Tuning a nanobody against a HIT domain-containing protein

The site on this HIT domain-containing protein from Methanomicrobiales posed a mixed chemical problem. Proline and tyrosine rings offered nonpolar surface, but close by lay exposed backbone and a helix with neighbouring acidic and basic side chains. A binder had to cover the rings without leaving those polar groups unsatisfied. Every structure and outcome here came from computation, and none was measured at the bench.

Target sequence: MLLANDLAYARFDLYPVSPGHLLLIPFRHVASFFEATEAEQAALLSLVHDARRLLDERYAPDGYNIGVNIGAAAGQSVMHLHVHVIPRYVGDMEDPKGGVRGVIPGRRGY

Starting nanobody: QVQLVESGGGSVQAGGSLRLSCAASGSISSFKSLAWFRQAPGKGREGVAVIFAAPRYADAVKGRFTISQDNAKNTLYLQMNSLKPEDTAMYYCAASTEFLPLLRLKEWEDAAYWGQGTQVTVSS

Predicted structure:
Amino acid sequence: MLLANDLAYARFDLYPVSPGHLLLIPFRHVASFFEATEAEQAALLSLVHDARRLLDERYAPDGYNIGVNIGAAAGQSVMHLHVHVIPRYVGDMEDPKGGVRGVIPGRRGY
Amino acid sequence: QVQLVESGGGSVQAGGSLRLSCAASGSISSFKSLAWFRQAPGKGREGVAVIFAAPRYADAVKGRFTISQDNAKNTLYLQMNSLKPEDTAMYYCAASTEFLPLLRLKEWEDAAYWGQGTQVTVSS
Repeated sequence: MLLANDLAYARFDLYPVSPGHLLLIPFRHVASFFEATEAEQAALLSLVHDARRLLDERYAPDGYNIGVNIGAAAGQSVMHLHVHVIPRYVGDMEDPKGGVRGVIPGRRGY
Repeated sequence: QVQLVESGGGSVQAGGSLRLSCAASGSISSFKSLAWFRQAPGKGREGVAVIFAAPRYADAVKGRFTISQDNAKNTLYLQMNSLKPEDTAMYYCAASTEFLPLLRLKEWEDAAYWGQGTQVTVSS
């Protein structure tokens, strides 16, 4: 367990998109961010800040994408809430404009 | 087991250029991190350049050195321009199946394959 607080913990993704890709996960089995308690949501946000500090020191990324897949239509495959923290590095793709809009690949651009 | 063999080292006057090559016995595209390290006489080994998400460089070589790979030839390159006497060192190729930051030498020592090194000597 890489990082933890009272209600959530972090681990590296087994299939990382980028160096340092972390998953932040509540200890309680809950599938959706919307079903997490306010305390759990606060704990996850606190853990995002801890994750950023760790990743800044270890990898010195140039940016981050942060996101959650909720429901099968959004690509959720494990029904336990995962907050993704994906470090980004200048040059890791040709044109990163759009960011999380890339969840529908042909509609990333604007 | 992957073997890495460096070549292209030699002697050059300050301001000159060299291109180092690192030939791999297996598929280089299977590695998450590919790097060059160097060790000057009496000094510790230090990171020079790494490919893991994008090329990253030590401050001392940024703008002068370029790391690249050719997956078809299973070869990692280091193009070294505007060489300085301070660049004199044994240069090592390293590869890992893990994402390893350039500044974490101990992790590279524990988790990477290494070449035997090629000597670069830059005279003033």

Numbering is sequential along each chain, with no antibody scheme applied. Mutations always refer to the nanobody, and the template means the best design at that point.

In the starting model, CDR2 residues Phe52, Ala53 and Ala54 lay against the target's loops, and Arg56 hydrogen-bonded to the backbone of target Ala60. From CDR3, Phe99 covered the loop around target Pro19, while Pro101, Arg104 and Glu107 faced the helix carrying target Arg58.

1. With p.Ala53Ile + p.Leu102Asn + p.Glu107Phe, predicted affinity decreased. Ala53 had rested on target Pro19 and Tyr89, Leu102 had no consistent partner, and Glu107 had formed a salt bridge with target Arg58. Phenylalanine cannot form that ion pair, but the variant could not be placed reliably, so the cause stayed open and the template was kept.

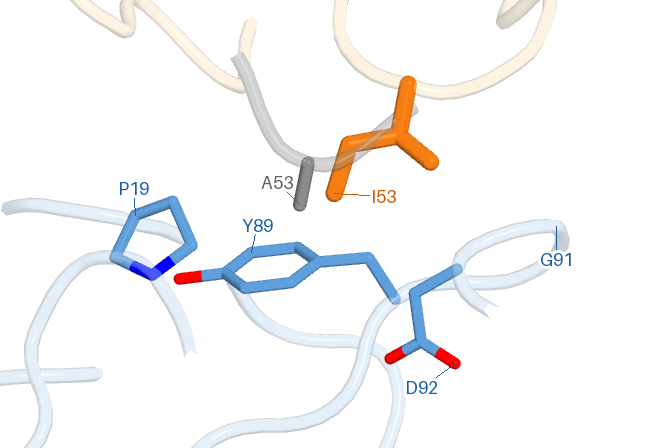
p.Ala53Ile near target Pro19, Tyr89 and Asp92, with the old side chain gray, the new one orange and target residues blue. The close-ups each come from a single predicted structure, whose polar contacts are dashed; the discussion ignores those that don't recur across predictions.

2. The combination p.Phe99Trp + p.Leu102Asn + p.Glu107Phe scored below the template. Phe99 had covered target Pro16, Ser18 and Pro19, and tryptophan offered that loop a larger ring. With no dependable binding geometry, its effect could not be separated from the two mutations shared with round 1.

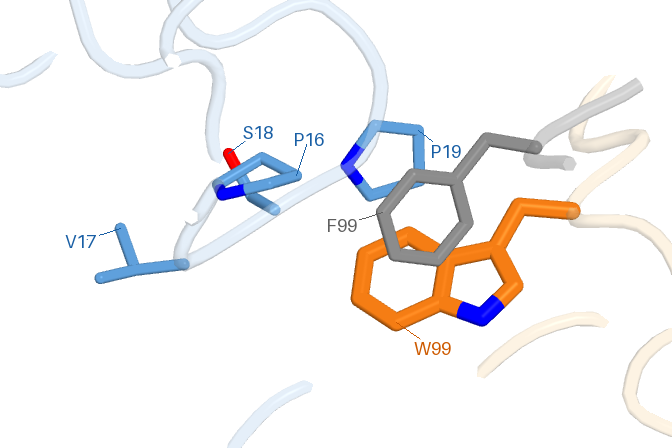
p.Phe99Trp beside target Pro16, Val17, Ser18 and Pro19.

3. Next, p.Ala53Ile + p.Phe99Trp + p.Glu107Phe gave a poorer predicted binder. Both side chains facing target Pro19 grew, the bridge to target Arg58 was removed, and the pose became uncertain. Leu102 was intact, so its replacement could not explain all the losses so far.

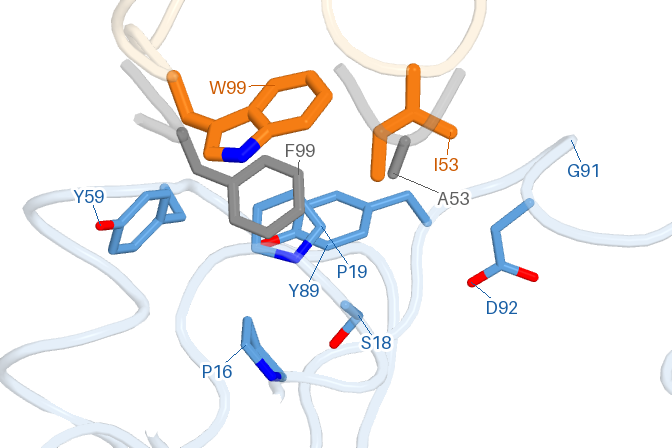
p.Ala53Ile and p.Phe99Trp among target Pro16, Ser18, Pro19 and Tyr89.

4. The pair p.Phe99Trp + p.Leu102Asn underperformed in silico. Glu107 was retained, yet no clear pose emerged. Leu102 had made no lasting target contact and position 99 stayed aromatic, so the contacts offered little explanation.

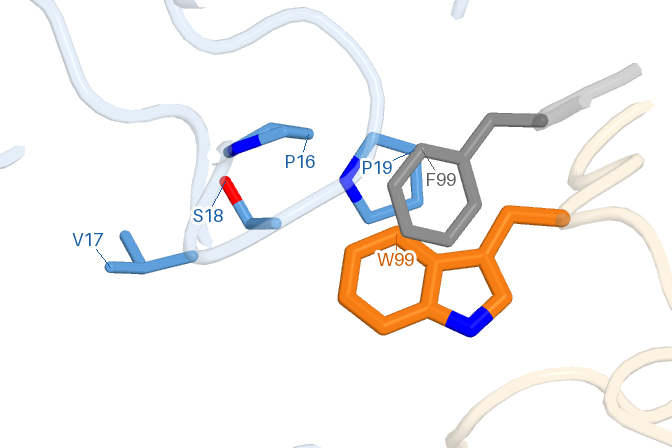
p.Phe99Trp at the target loop running from Pro16 to Pro19.

5. On their own, p.Leu102Asn + p.Glu107Phe were predicted to be deleterious. They exchanged a nonpolar side chain for an amide and a carboxylate for a ring, leaving an ill-defined complex. Target Arg58 losing its charged partner was one plausible cost.

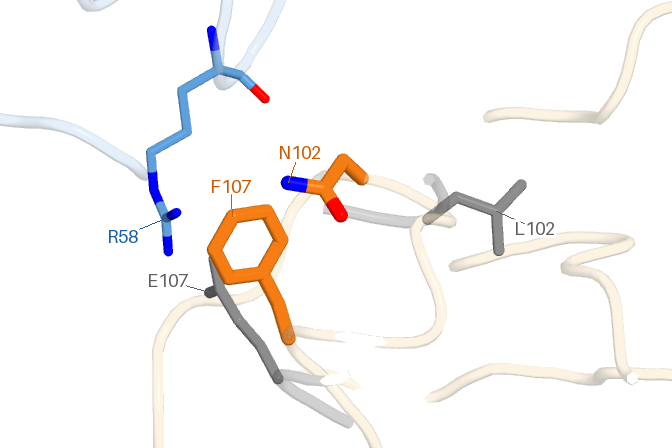
p.Leu102Asn and p.Glu107Phe with target Arg58, the variant overlaid on the earlier design's pose.

6. With p.Ala53Ile + p.Phe99Trp, predicted affinity increased, and this variant became the template. Ile53 kept alanine's contacts with target Pro19 and Tyr89 and also reached Ser18 and Asp92. Trp99 covered the same target residues as Phe99. Fuller packing around the proline probably helped, though neither mutation was tried alone. In this model, binder Arg56 also paired with target Asp62 and lay against Tyr89, while binder Arg104 paired with target Glu57. Round 3 differed only by p.Glu107Phe, which marked that mutation as unfavourable in this background.

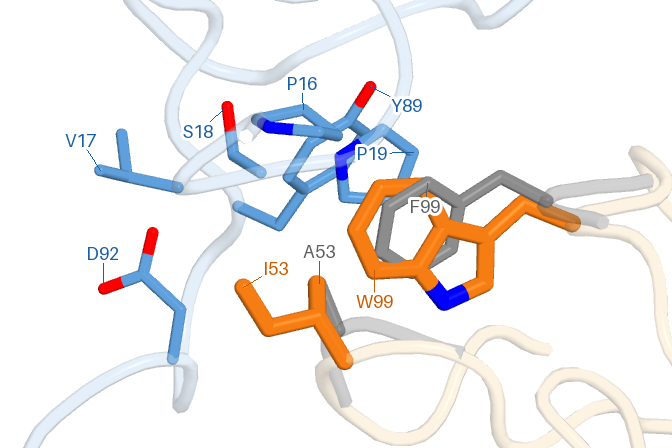
p.Phe99Trp and p.Ala53Ile around target Ser18, Pro19, Tyr89 and Asp92.

7. The set p.Arg56Val + p.Trp99Tyr + p.Glu107Gln scored far below the new template. Valine could reproduce neither Arg56's hydrogen bond to target Ala60 nor its bridge to Asp62. Glutamine removed the charge facing target Arg58, and tyrosine shrank the ring over target Pro19. Any of these might have accounted for the unresolved pose.

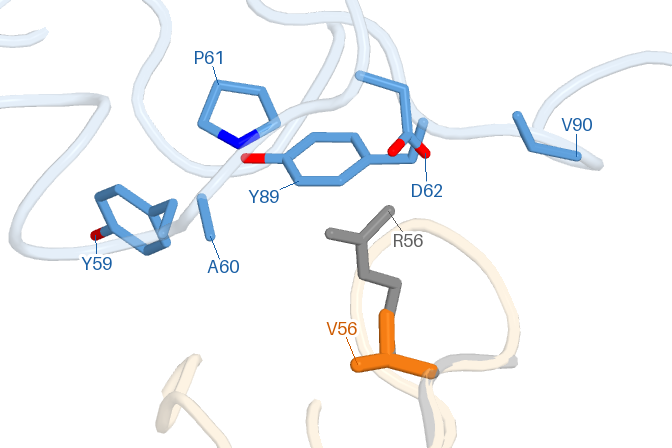
p.Arg56Val near target Ala60, Asp62 and Tyr89, superposed on the earlier design's pose.

8. Introducing p.Ile53Leu + p.Pro55Leu + p.Arg56His produced a much poorer predicted binder, with no trustworthy placement. Leucine shifted the branch point of the side chain facing target Pro19, while Pro55 had no regular partner to lose. Histidine, shorter than arginine and mostly neutral, was probably a weak substitute opposite target Asp62.

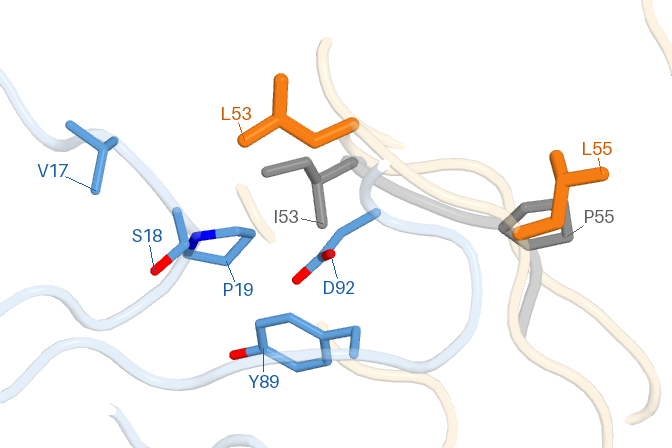
p.Ile53Leu and p.Pro55Leu with target Ser18, Pro19, Tyr89 and Asp92.

9. Tried again on the current template, p.Leu102Asn + p.Glu107Phe sharply decreased predicted affinity. As in round 5, the bridge to target Arg58 was given up and no convincing complex appeared. Ile53 and Trp99 were not enough to accommodate this pair.

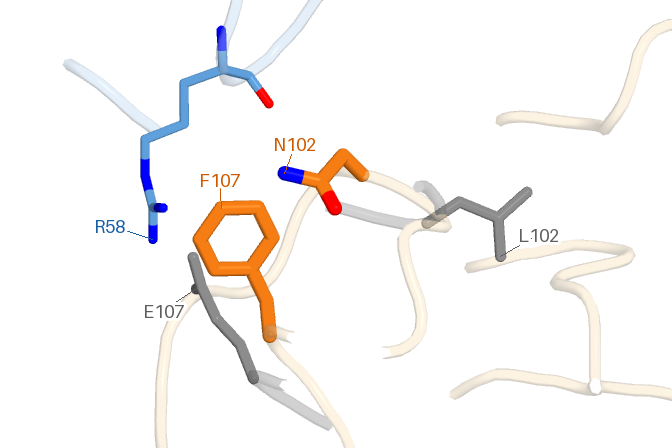
p.Glu107Phe and p.Leu102Asn by target Arg58, with the variant mapped onto the earlier design's pose.

10. The CDR2 pair p.Phe52Gly + p.Ala54Glu was predicted to be strongly deleterious. Glycine removed the ring that had lain on target Pro19 and Tyr89. Glutamate put a long acid where a methyl group had met target Gly91, next to acidic Asp92. Lost packing and repulsion were both plausible, but the pose was too uncertain to distinguish them.

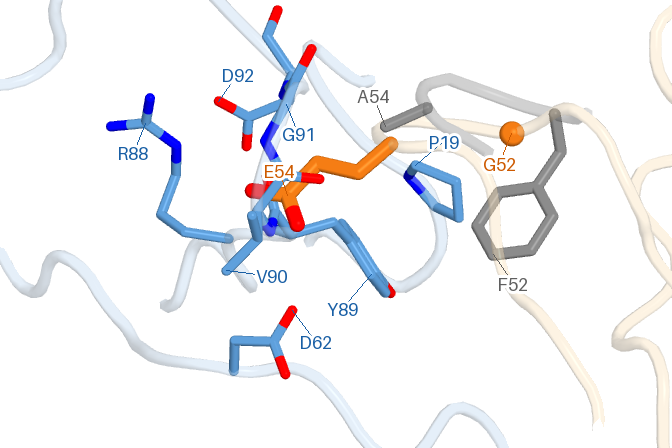
p.Ala54Glu and p.Phe52Gly near target Pro19, Tyr89, Gly91 and Asp92, laid over the earlier design's pose.

11. With p.Arg56Leu + p.Pro101Gln, the design underperformed badly in silico and had no settled orientation. Leucine could offer packing to target Tyr89 but no polar group to Ala60 or Asp62. Pro101 had sat against target Arg58 and Tyr59, and a flexible glutamine may have loosened that stretch of CDR3.

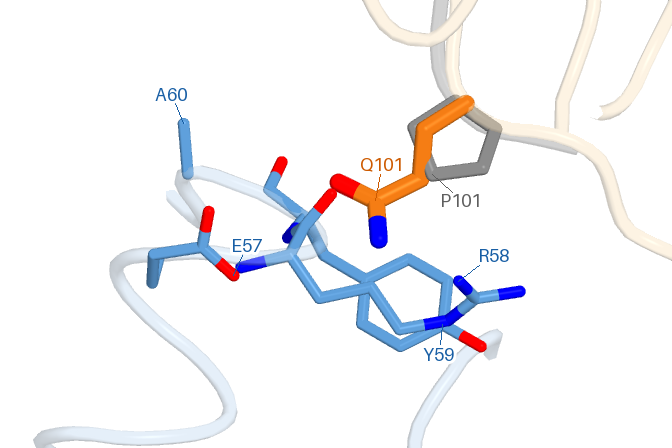
p.Pro101Gln beside target Arg58 and Tyr59, shown on the earlier design's pose.

12. Predicted affinity fell steeply with p.Ala54Tyr + p.Arg104Tyr + p.Glu107Gln. Tyrosine at 54 may have been too bulky against target Gly91. The other mutations removed the bridges to target Glu57 and Arg58, although they also relieved Arg104's like-charge approach to Arg58. No reliable model emerged to apportion these effects.

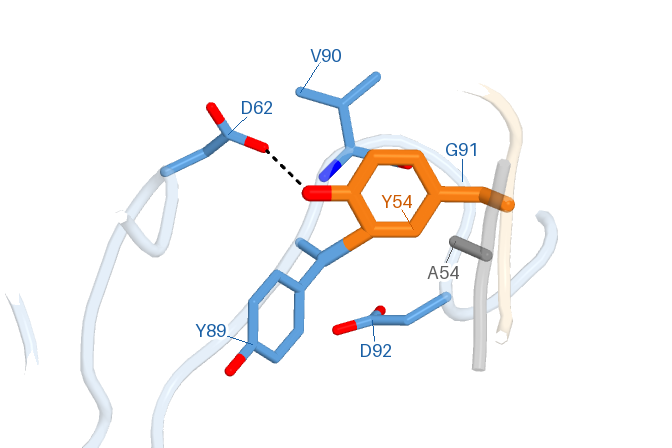
p.Ala54Tyr next to target Tyr89, Val90, Gly91 and Asp92.

13. The combination p.Pro55Thr + p.Leu102Asn + p.Glu107Phe gave a far better predicted binder and became the template. Where Leu102 had been unengaged, Asn102 hydrogen-bonded to the backbone of target Glu57 and lay against Tyr59. Phe107 traded the salt bridge for packing on target Glu57 and Arg58, whose long side chains can support a ring.

Other contacts shifted too. Binder Lys106 gained a bridge to target Glu57, Arg56 a hydrogen bond to the backbone of target Tyr59, and Pro101 a contact with target Tyr89. Meanwhile Ile53 left target Tyr89, and Trp99 left target Pro16 and Ser18.

The only difference from round 9 was p.Pro55Thr, so that mutation was decisive in this background. Yet Thr55 merely grazed target Val90. Replacing proline perhaps let CDR2 relax so that CDR3 could settle on the helix, but direct contacts did not explain the size of the gain.

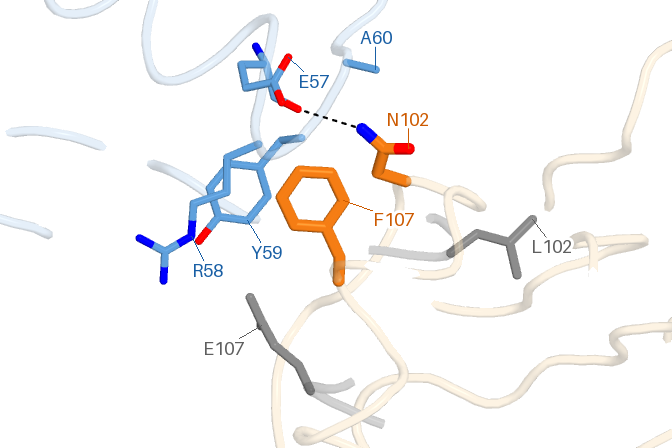
p.Leu102Asn and p.Glu107Phe with target Glu57, Arg58, Tyr59 and Ala60.

14. Against this template, p.Ala54Gly + p.Asn102Lys + p.Phe107His scored far lower, without a credible pose. Glycine removed the methyl group at target Gly91. Lysine was probably too long to copy Asn102's bond to the backbone of target Glu57, and histidine offered Glu57 and Arg58 a smaller, more polar ring.

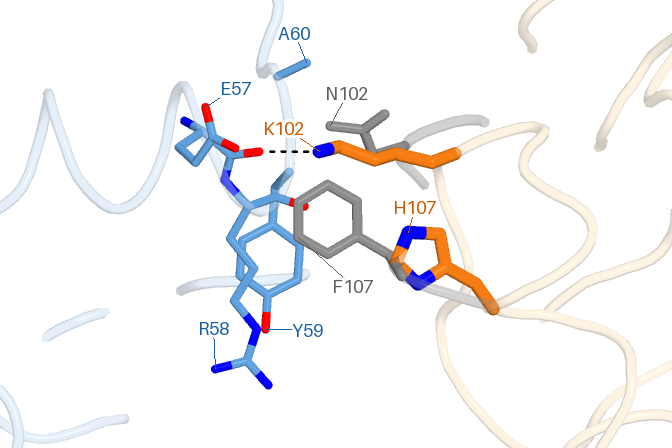
p.Asn102Lys and p.Phe107His facing target Glu57, Arg58 and Tyr59.

15. The mutations p.Ile53Trp + p.Arg56Leu + p.Phe107Ile were predicted to be highly deleterious. Tryptophan may have crowded target Ser18, Pro19 and Asp92. Leucine again stripped position 56 of its polar bonds, and isoleucine lacked the flat face that had covered the target helix. The complex was too poorly defined to rank these costs.

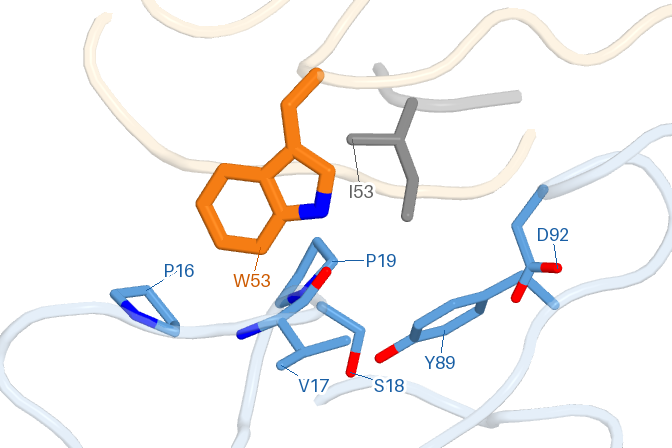
p.Ile53Trp among target Ser18, Pro19, Tyr89 and Asp92.

16. A much poorer predicted binder resulted from p.Phe52Gly + p.Pro101Ala. Both original residues had touched target Pro19 and Tyr89, and Pro101 had also met Tyr59. Trimming them together probably hollowed out the shared nonpolar patch, consistent with the absence of a clear pose.

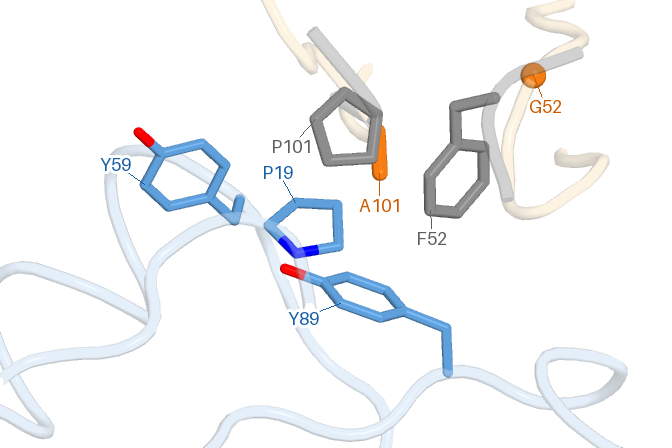
p.Pro101Ala and p.Phe52Gly with target Pro19, Tyr59 and Tyr89.

17. With p.Ile53Gly + p.Trp99Leu + p.Pro101Val, predicted affinity dropped heavily and the placement became unreliable. All three positions had contacted target Pro19. Leucine and valine preserved nonpolar character, so lost volume and ring shape seemed likelier problems than polarity.

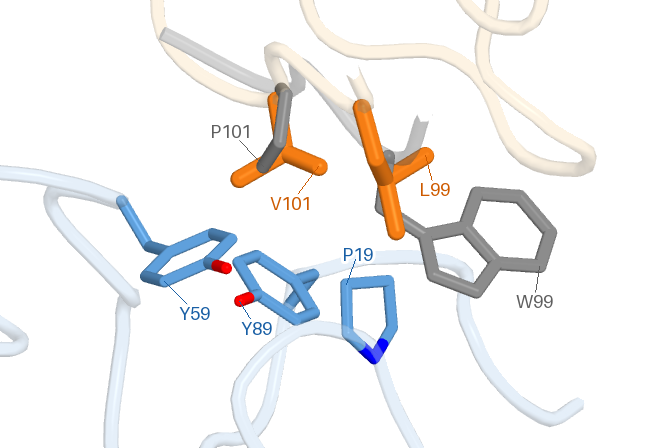
p.Pro101Val and p.Trp99Leu around target Pro19, Tyr59 and Tyr89.

18. The pair p.Ile53Lys + p.Lys106Ala greatly underperformed in silico. Lysine at 53 might have paired with target Asp92, but it replaced branched packing on Ser18 and Pro19, while alanine at 106 removed a bridge to target Glu57. Without a firm pose, neither could be singled out.

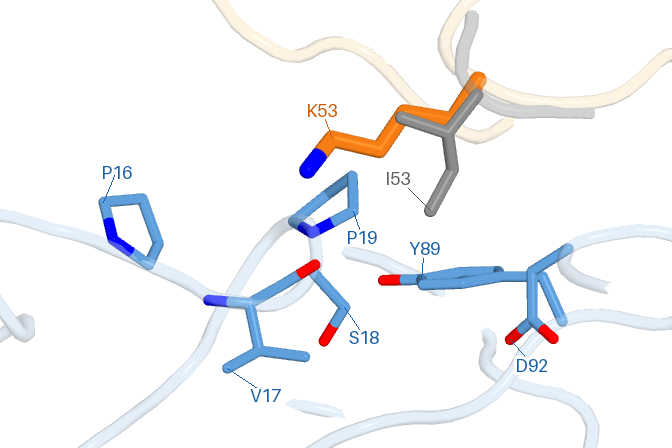
p.Ile53Lys near target Ser18, Pro19 and Asp92, overlaid on the earlier design's pose.

19. The set p.Asn102Ser + p.Arg104Tyr + p.Phe107Val scored well below the template and yielded no dependable complex. Each mutation changed a partner of target Glu57. Serine may have been too short to reach its backbone, tyrosine lacked the positive charge, and valine offered less surface to pack on.

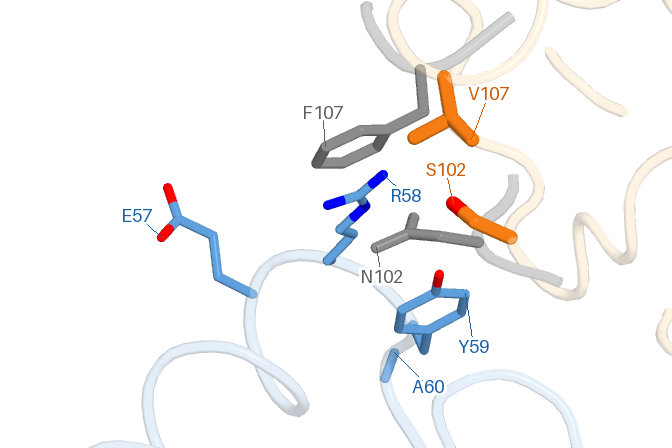
p.Asn102Ser and p.Phe107Val beside target Glu57, Arg58 and Tyr59.

The best design was the round 13 variant, carrying p.Ala53Ile + p.Pro55Thr + p.Phe99Trp + p.Leu102Asn + p.Glu107Phe. It was a far better predicted binder than the starting nanobody, although its interface was modelled with only moderate confidence.

Final nanobody: QVQLVESGGGSVQAGGSLRLSCAASGSISSFKSLAWFRQAPGKGREGVAVIFIATRYADAVKGRFTISQDNAKNTLYLQMNSLKPEDTAMYYCAASTEWLPNLRLKFWEDAAYWGQGTQVTVSS

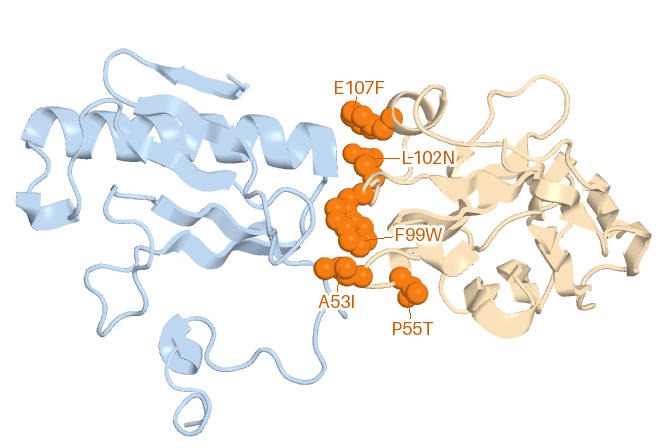
The whole final complex, with the target pale blue, the binder pale orange and side chains differing from the start as orange spheres.

Since mutations always came in groups, most single-position preferences remained inferences. The predictions favoured nonpolar cover for target Pro19 and the nearby Tyr59 and Tyr89: aromatic Phe52 and Trp99, branched Ile53 and rigid Pro101, with a small Ala54 against target Gly91. They also favoured Arg56, which could reach both target Asp62 and the backbone of Tyr59 and Ala60. At the target helix, they favoured positive Arg104 and Lys106 for Glu57, the amide of Asn102 for its backbone, and Phe107 across Glu57 and Arg58.

On this evidence, the things to avoid were shrinking the side chains around target Pro19, putting bulk or charge at binder positions 53 and 54 beyond what isoleucine and alanine supplied, and removing the positive partners of target Glu57 and Asp62. Asn102 and Phe107 were favoured only alongside Thr55, so the predictions supported carrying those three together.